# Shaping a minibinder against a Bacteroidota phosphohydrolase

The target is a phosphohydrolase from Bacteroidota, possibly a single domain of a larger protein.

Target sequence: MILKATEFAANKHRGQFRKGNLNTPYINHPIKVAYILERAGINDEEVLAAAILHDVIEDTDVTYSDIKNIFNERVADVVLEVSDDKELTKDERKDRQVKNAPRLSYEAKLIRIADKICNIQDVCGKDVPDWSYERKYEYLEWAKNVVDQIAGTHEVLENLFYDEHRWGRLKI

Its binding site spans helices and loops. K19, K86, K90, R93 and R135 supply positive charge, while E58 and D59 form an acidic patch, with Q16 and Y26 nearby. The loop from P129 to S132 offers further surface.

The starting minibinder has 75 residues: MELSPEDERLAREYFRIVDYLFNNPPDLELERREDELEDELRRRLGKTVSRNFAYDPEEDRVYPVNSEEYKRKFL

Computed backbone of the complex, before any changes:
Amino acid sequence: MILKATEFAANKHRGQFRKGNLNTPYINHPIKVAYILERAGINDEEVLAAAILHDVIEDTDVTYSDIKNIFNERVADVVLEVSDDKELTKDERKDRQVKNAPRLSYEAKLIRIADKICNIQDVCGKDVPDWSYERKYEYLEWAKNVVDQIAGTHEVLENLFYDEHRWGRLKI
Amino acid sequence: MELSPEDERLAREYFRIVDYLFNNPPDLELERREDELEDELRRRLGKTVSRNFAYDPEEDRVYPVNSEEYKRKFL
Repeated sequence: MILKATEFAANKHRGQFRKGNLNTPYINHPIKVAYILERAGINDEEVLAAAILHDVIEDTDVTYSDIKNIFNERVADVVLEVSDDKELTKDERKDRQVKNAPRLSYEAKLIRIADKICNIQDVCGKDVPDWSYERKYEYLEWAKNVVDQIAGTHEVLENLFYDEHRWGRLKI
Repeated sequence: MELSPEDERLAREYFRIVDYLFNNPPDLELERREDELEDELRRRLGKTVSRNFAYDPEEDRVYPVNSEEYKRKFL
């Protein structure tokens, strides 16, 4: 399942890049999210596949029905839970993620935490766009607000997130 | 896909800001304008602009990712 999801996502994200880095193919992000989950002891192939697919609805022409038909309903449901509404502004989407976090499935909560770990590493890393202190600080605090709403989901992932947040706050 | 003149103008402004911020010290006002343009272009085009377009700063030109003009320019 995982290799099938990776091939599909790589084809759909073809020619897409991480914001501000034309040398980093976008597919590297969902692969890293799935890798963080696996390293934390998450071995459920449907959860790992959903992590690899988690941006295809939001950022490509892929639909919920496409994922349901190619994979299954559980994978499609989880990907849909973590896909933001395209009609909302960035601030509205960020607020929605905080408010809706407690209502996510266990699987979607795992992916949400791993995604925030990955994004904090990118925002605070050496190879990211040079953001202002204020922009980095706002991102770090928003990410923490989201994860705080789903405390008690998975100890290993949460410990990793809070460590990355603490280290990020020291580096900015 | 062909962008309307207004969509193309907004996309060029977005990418000029992204290119400037990549090569210069951070600027909070430009960061806010970048976010506004990203939201506006997402509403207008139904796509995340940073993932679905490439920009050539020398030509000041935006290329839809995987379009024929993109492939000819970057392959």

The binder's second helix presents acidic side chains to the target's basic residues, and the loop after it reaches the acidic patch. Each trial mutates the baseline, the best design so far, and is compared with it. All structures and outcomes here come from computational prediction, with nothing measured in a lab.

## The loop at the acidic patch and the helix before it

Trial 1, R51->S/N52->D, is predicted to diminish binding sharply. In the baseline, binder R51 lies against target Q16 and Y26 and forms a salt bridge with target D59, while binder N52 only grazes that area. The mutant cannot be placed reliably. Serine lacks arginine's reach and charge, and aspartate may repel the acidic patch, so either could be responsible.

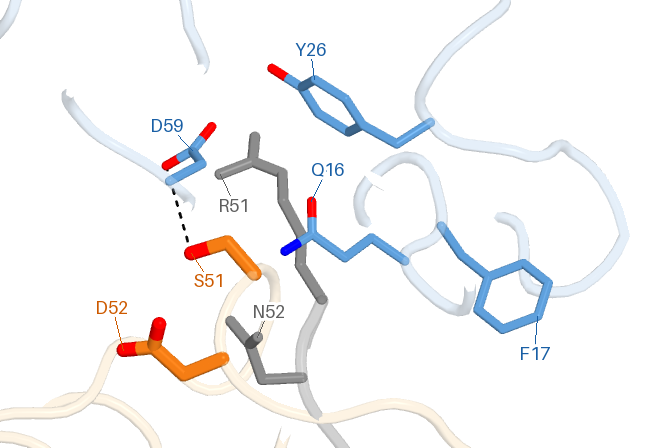
R51->S/N52->D near target Q16, F17, Y26 and D59, with old side chains in gray, new ones in orange and target residues in blue. Only one of the repeated predictions is pictured each time, with dashes for its possible hydrogen bonds; the description keeps to bonds found in a majority of the models.

Trial 2, D39->Q/R51->M, gives a much poorer predicted binder, with no dependable docking position. D39, in the binder's second helix, normally pairs with target R93 and hydrogen-bonds to the backbone of target K90. Methionine keeps much of R51's length, but both replacements are neutral and cannot form the original salt bridges.

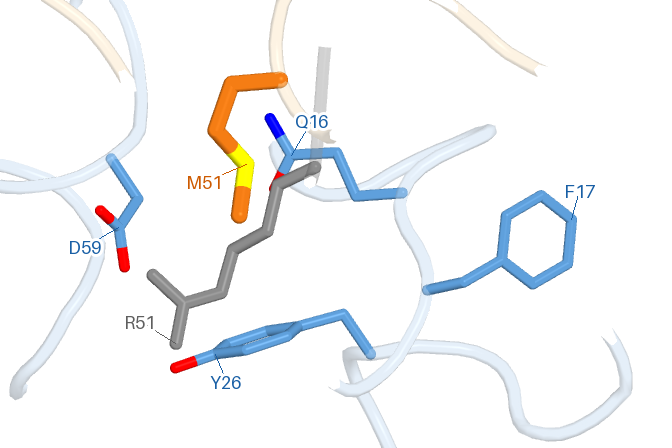
R51->M beside target Q16, F17, Y26 and D59.

In trial 3, E34->A/R51->G is predicted to impair binding severely. Binder E34 reaches from the second helix to target K19 and R135. Alanine removes its carboxylate, and glycine removes the whole side chain at position 51. Losing both anchors plausibly explains why the complex becomes uncertain.

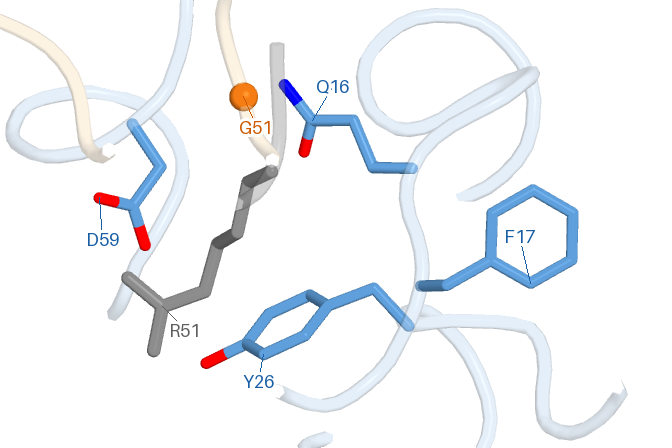
R51->G, laid onto the baseline's pose, with target Q16, F17, Y26 and D59.

Trial 4 makes two mutations in the second helix, E34->Q/R42->K, and is predicted to diminish binding. Binder R42 pairs with target E58 but also rests against the positive target residues K86 and R93. Lysine keeps that charge, whereas glutamine neutralizes position 34. Lost attraction there is a reasonable guess, though the new contacts are too uncertain to read.

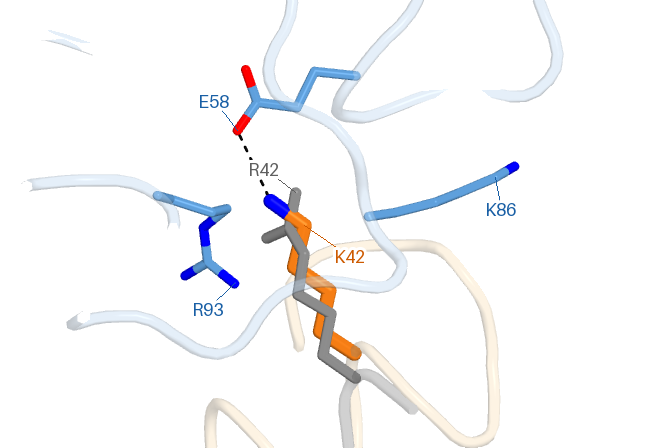
R42->K among target E58, K86 and R93.

With T48->R/R51->N, trial 5 yields a poorer predicted binder that has no reliable placement. Both original loop residues engage target D59, with T48 supplying a hydrogen bond. An arginine elsewhere in the loop apparently cannot stand in for that arrangement.

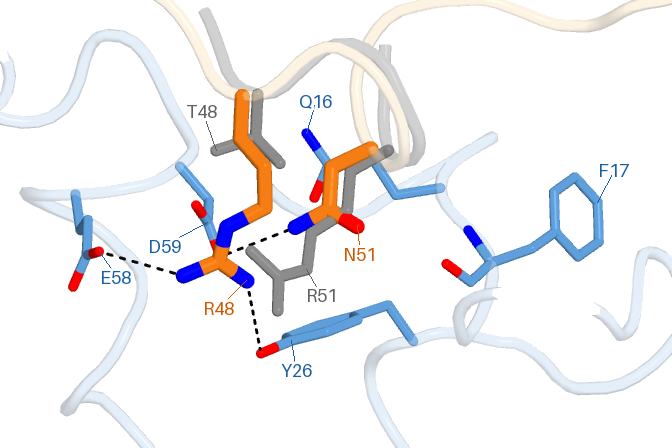
T48->R/R51->N with target Q16, F17, Y26, E58 and D59.

## The second helix and the basic surface

Trial 6, D39->V/N52->H, is predicted to impair binding greatly. Valine cannot reproduce D39's bonds to target R93 and the K90 backbone, and it suits helices only modestly. Binder N52 has little contact to lose, so suspicion falls on the valine, but without a trustworthy model the bulkier histidine cannot be cleared.

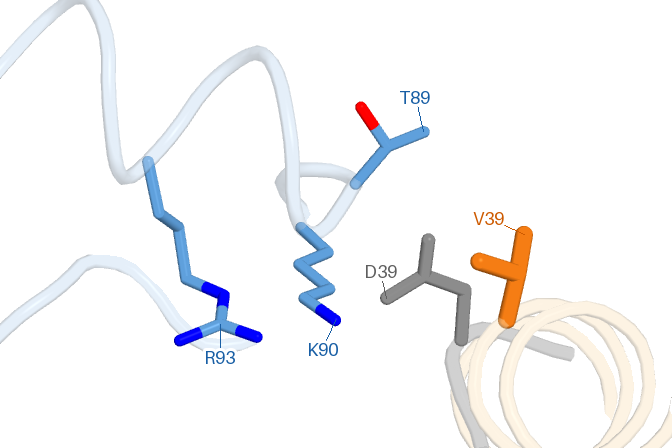
D39->V beside target T89, K90 and R93.

E34->Q/N66->E makes trial 7 a far poorer predicted binder, of uncertain orientation. Position 34 again loses the charge that attracts target K19 and R135. Binder loop residue N66 hydrogen-bonds to the backbone of target R14, and if its amide is the donor, glutamate cannot take over.

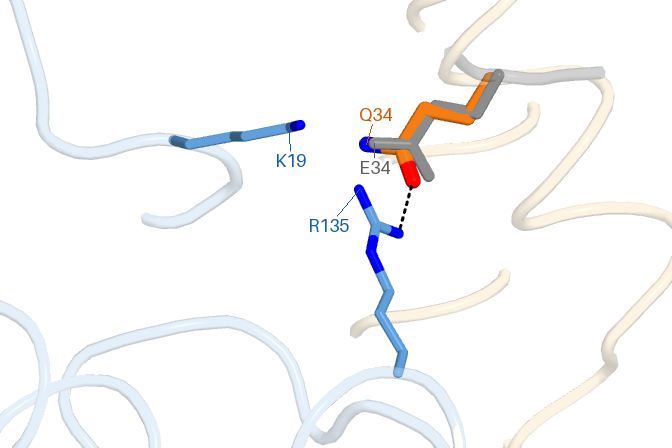
E34->Q with target K19 and R135.

Trial 8, R42->E/R43->I, is predicted to improve binding. Position 42 gives up its salt bridge to target E58 and forms one with target R93, previously an uncomfortably close like charge. Next along the helix, I43 brushes target K86 through T89, and binder N52 gains a hydrogen bond to the backbone of target D59. Turning repulsion into attraction is the likely benefit, although neither mutation is tested alone. Both enter the baseline.

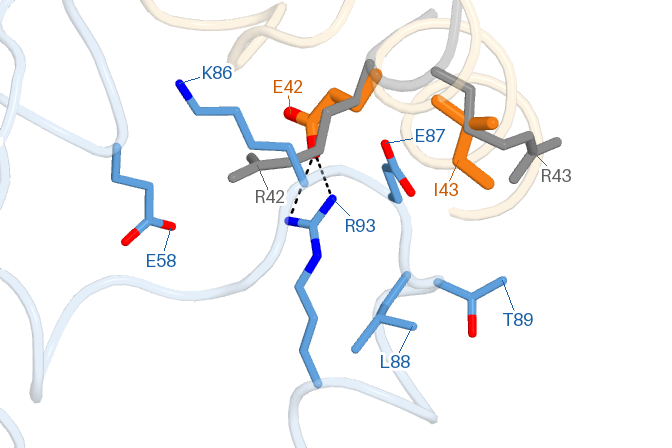
R42->E/R43->I with target E58, K86, E87, L88, T89 and R93.

## The flanking loops and the middle of the helix

In trial 9, P26->V/T48->Y is predicted to diminish binding steeply. Binder P26 nestles against target D130, W131 and S132, while binder T48 hydrogen-bonds to target D59 and the E58 backbone. No convincing complex emerges. Valine may loosen a loop that proline holds in shape, and tyrosine is probably too long to put its hydroxyl where threonine does.

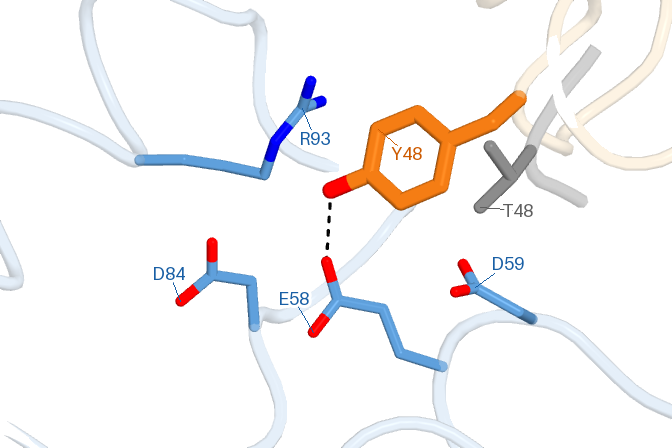
T48->Y near target E58, D59, D84 and R93.

Trial 10, E38->P/L75->K, produces a poorer predicted binder. Binder E38 bridges target K19 and K90 from mid-helix, and the terminal L75 just reaches target R14. Neither replacement keeps a stable contact, and binder D39 and S50 lose their packing against target K90 and K19, respectively. Proline may distort the helix as well as removing a charge.

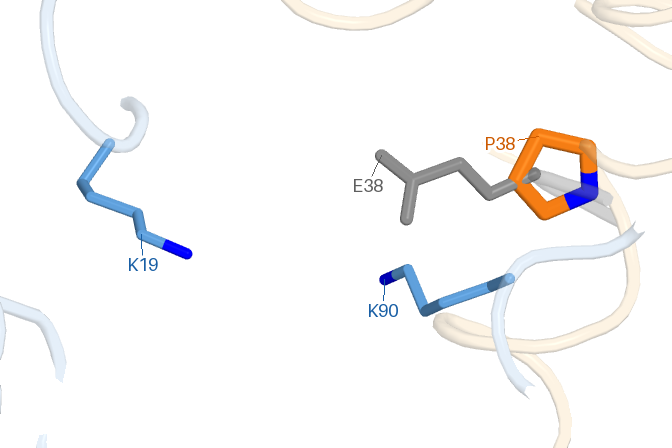
E38->P beside target K19 and K90.

Trial 11 combines E38->P/T48->Q and is predicted to impair binding heavily, leaving the binder's position unresolved. The drop exceeds that of trial 10, which shares the proline. This suggests that glutamine poorly replaces threonine's short reach to target E58 and D59, though the two designs also differ at position 75.

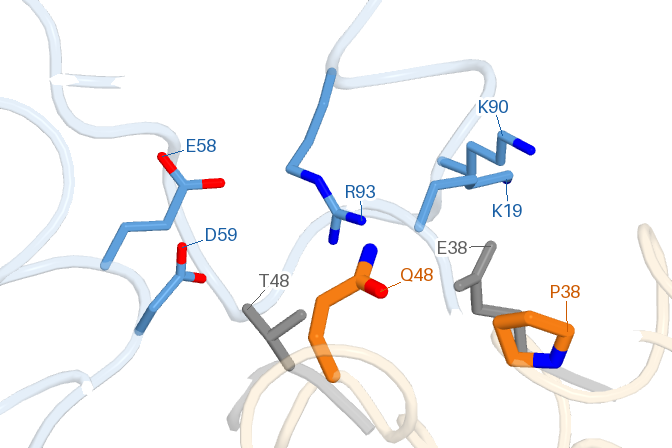
E38->P/T48->Q with target K19, E58, D59, K90 and R93.

For trial 12, A54->N/L75->Q is predicted to boost binding. On the binder's first strand, N54 makes a glancing contact with target G15 that alanine lacked, while Q75 loses the light touch on target R14. Hydrogen bonds from binder N52 to target Q16 and from binder Y70 to target G15 also disappear. The contacts do not explain the gain. Both mutations are carried forward.

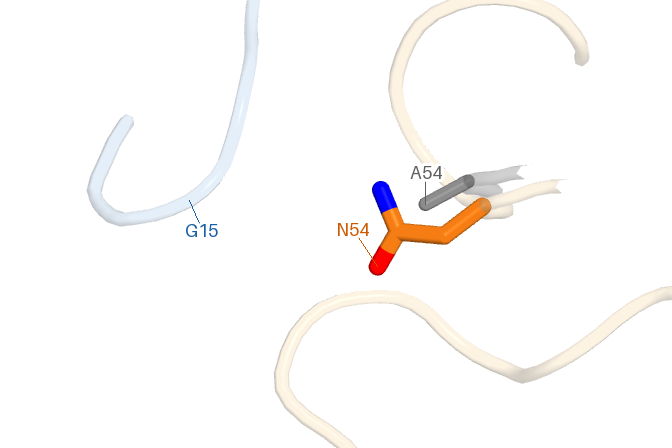
A54->N next to target G15.

Trial 13, D35->L/N54->D, is a much poorer predicted binder. Binder D35 lies against target K90 and pairs with target R135, which leucine merely skims. Binder E31 also loses packing on target S132, and a new bridge from binder E42 to target K90 does not compensate. Position 54 keeps its faint contact, so a hydrocarbon among positive charges seems the likelier problem.

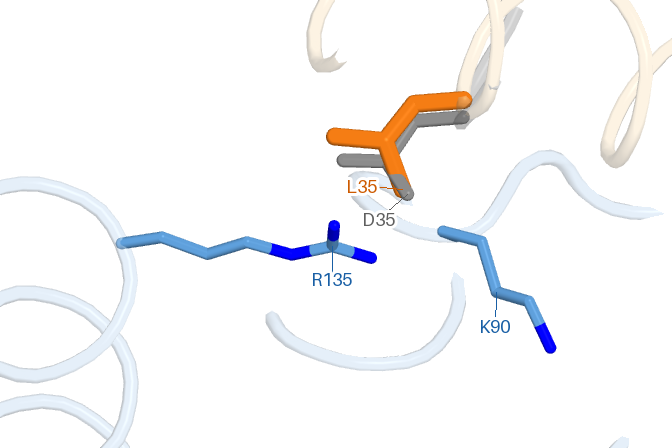
D35->L with target K90 and R135.

Trial 14, G46->N/K47->R, leaves predicted binding essentially unchanged. In this binder loop, position 46 grazes target K86 before and after, and R47 adds only a similarly faint contact. Neither builds a substantial interaction, and the baseline stays as it is.

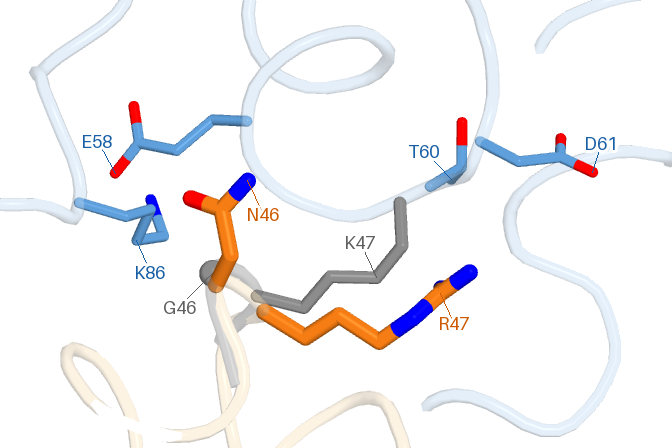
G46->N/K47->R near target E58, T60, D61 and K86.

## The two helices and the target's loops

Trial 15 mutates the binder's first helix with D7->E/F22->V and is predicted to improve binding. Position 7 has no lasting target contact either way. V22 keeps phenylalanine's packing against target G20 and P129 but drops target N21. Farther off, binder I43 settles onto target T89, and binder K47 gains contacts with target T60 and the I57 backbone. A smaller side chain may let the binder seat differently, though E7 could contribute indirectly. Both join the baseline.

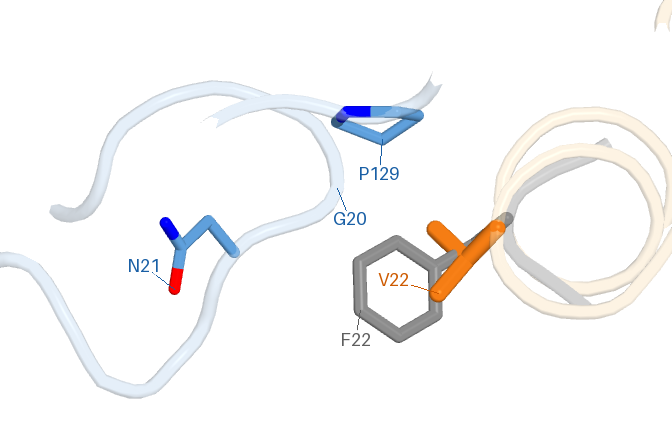
F22->V beside target G20, N21 and P129.

In trial 16, E38->L/E42->N is predicted to diminish binding greatly. Binder E38 forms salt bridges with target K19 and K90, and binder E42 with target K86 and R93. Their neutral replacements manage only light contact, and the bridge from binder R32 to target E138 is lost too. This surface appears to depend on charge pairing.

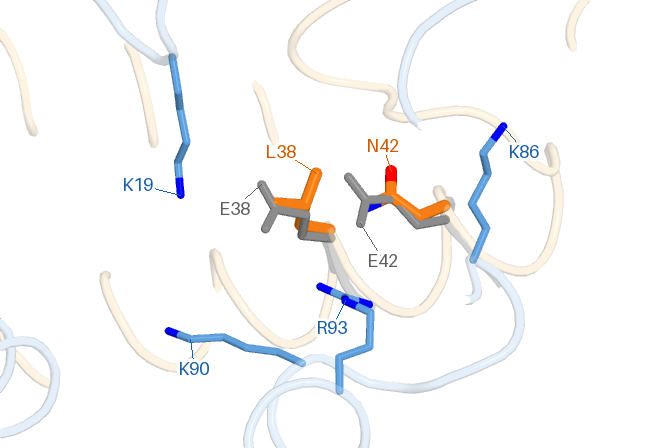
E38->L/E42->N among target K19, K86, K90 and R93.

Trial 17, L21->K/E42->K, gives a far poorer predicted binder with no credible placement. L21, in the binder's first helix, only brushes target P129, although a lysine there might disturb the binder's own packing. K42 returns a positive charge to the neighborhood of target K86 and R93, probably replacing attraction with repulsion.

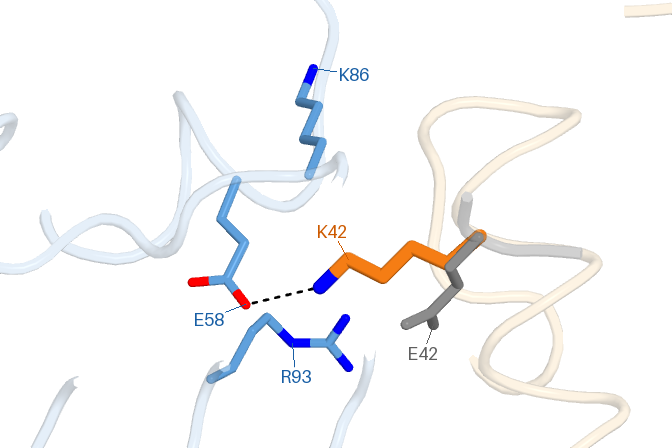
E42->K with target E58, K86 and R93.

Trial 18, V22->K/E31->Y, is predicted to impair binding severely. Binder E31 hydrogen-bonds to both the side chain and backbone of target S132, an arrangement a bulky tyrosine is unlikely to copy. Lysine brings length and charge to valine's compact contact with target G20 and P129. The modelled complex is too uncertain to show which matters more.

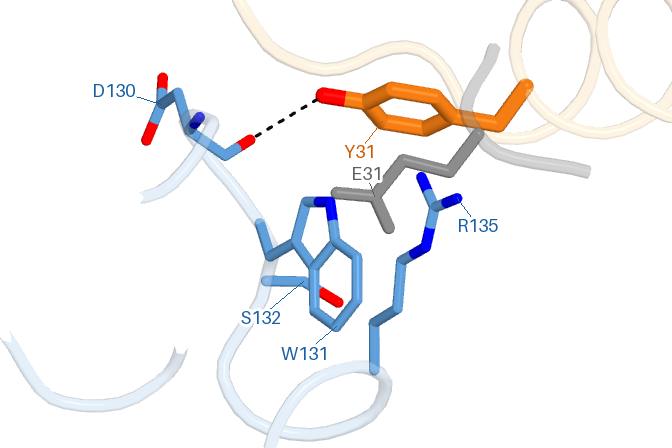
E31->Y near target D130, W131, S132 and R135.

## The whole interface

The best design is the one from trial 15, a far better predicted binder than the start, with a confidently modelled interface. It carries D7->E/F22->V/R42->E/R43->I/A54->N/L75->Q.

Final sequence: MELSPEEERLAREYFRIVDYLVNNPPDLELERREDELEDELEIRLGKTVSRNFNYDPEEDRVYPVNSEEYKRKFQ

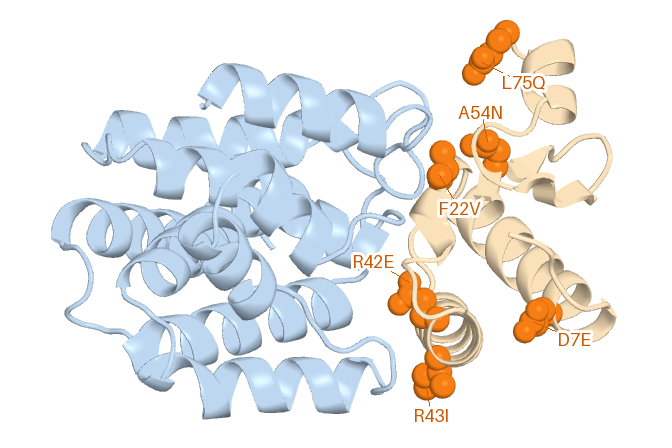
The final complex, with the target in pale blue, the binder in pale orange and side chains that differ from the start as orange spheres.

Above all, the predictions favor an acidic face on the binder's second helix. E34, D35, E38, D39 and E42 meet target K19, K86, K90, R93 and R135, while binder E31 holds target S132. At the acidic patch, they favor a small hydroxyl-bearing residue at binder position 48 and an arginine at 51, which can both pair with target D59 and lie against target Q16 and Y26.

Nonpolar contacts complete the modelled interface: binder V22 against target G20 and P129, binder P26 against target D130 through S132, and binder I43 along target E87 through T89.

Because the mutations come in pairs, these individual preferences remain inferences. The predictions argue against neutralizing the helix's acids, putting proline at 38, placing positive charge at 22 or 42, enlarging T48 or replacing R51. They favor keeping those anchors and matching each charge to its whole neighborhood, since a side chain can make one salt bridge while sitting beside charges that repel it.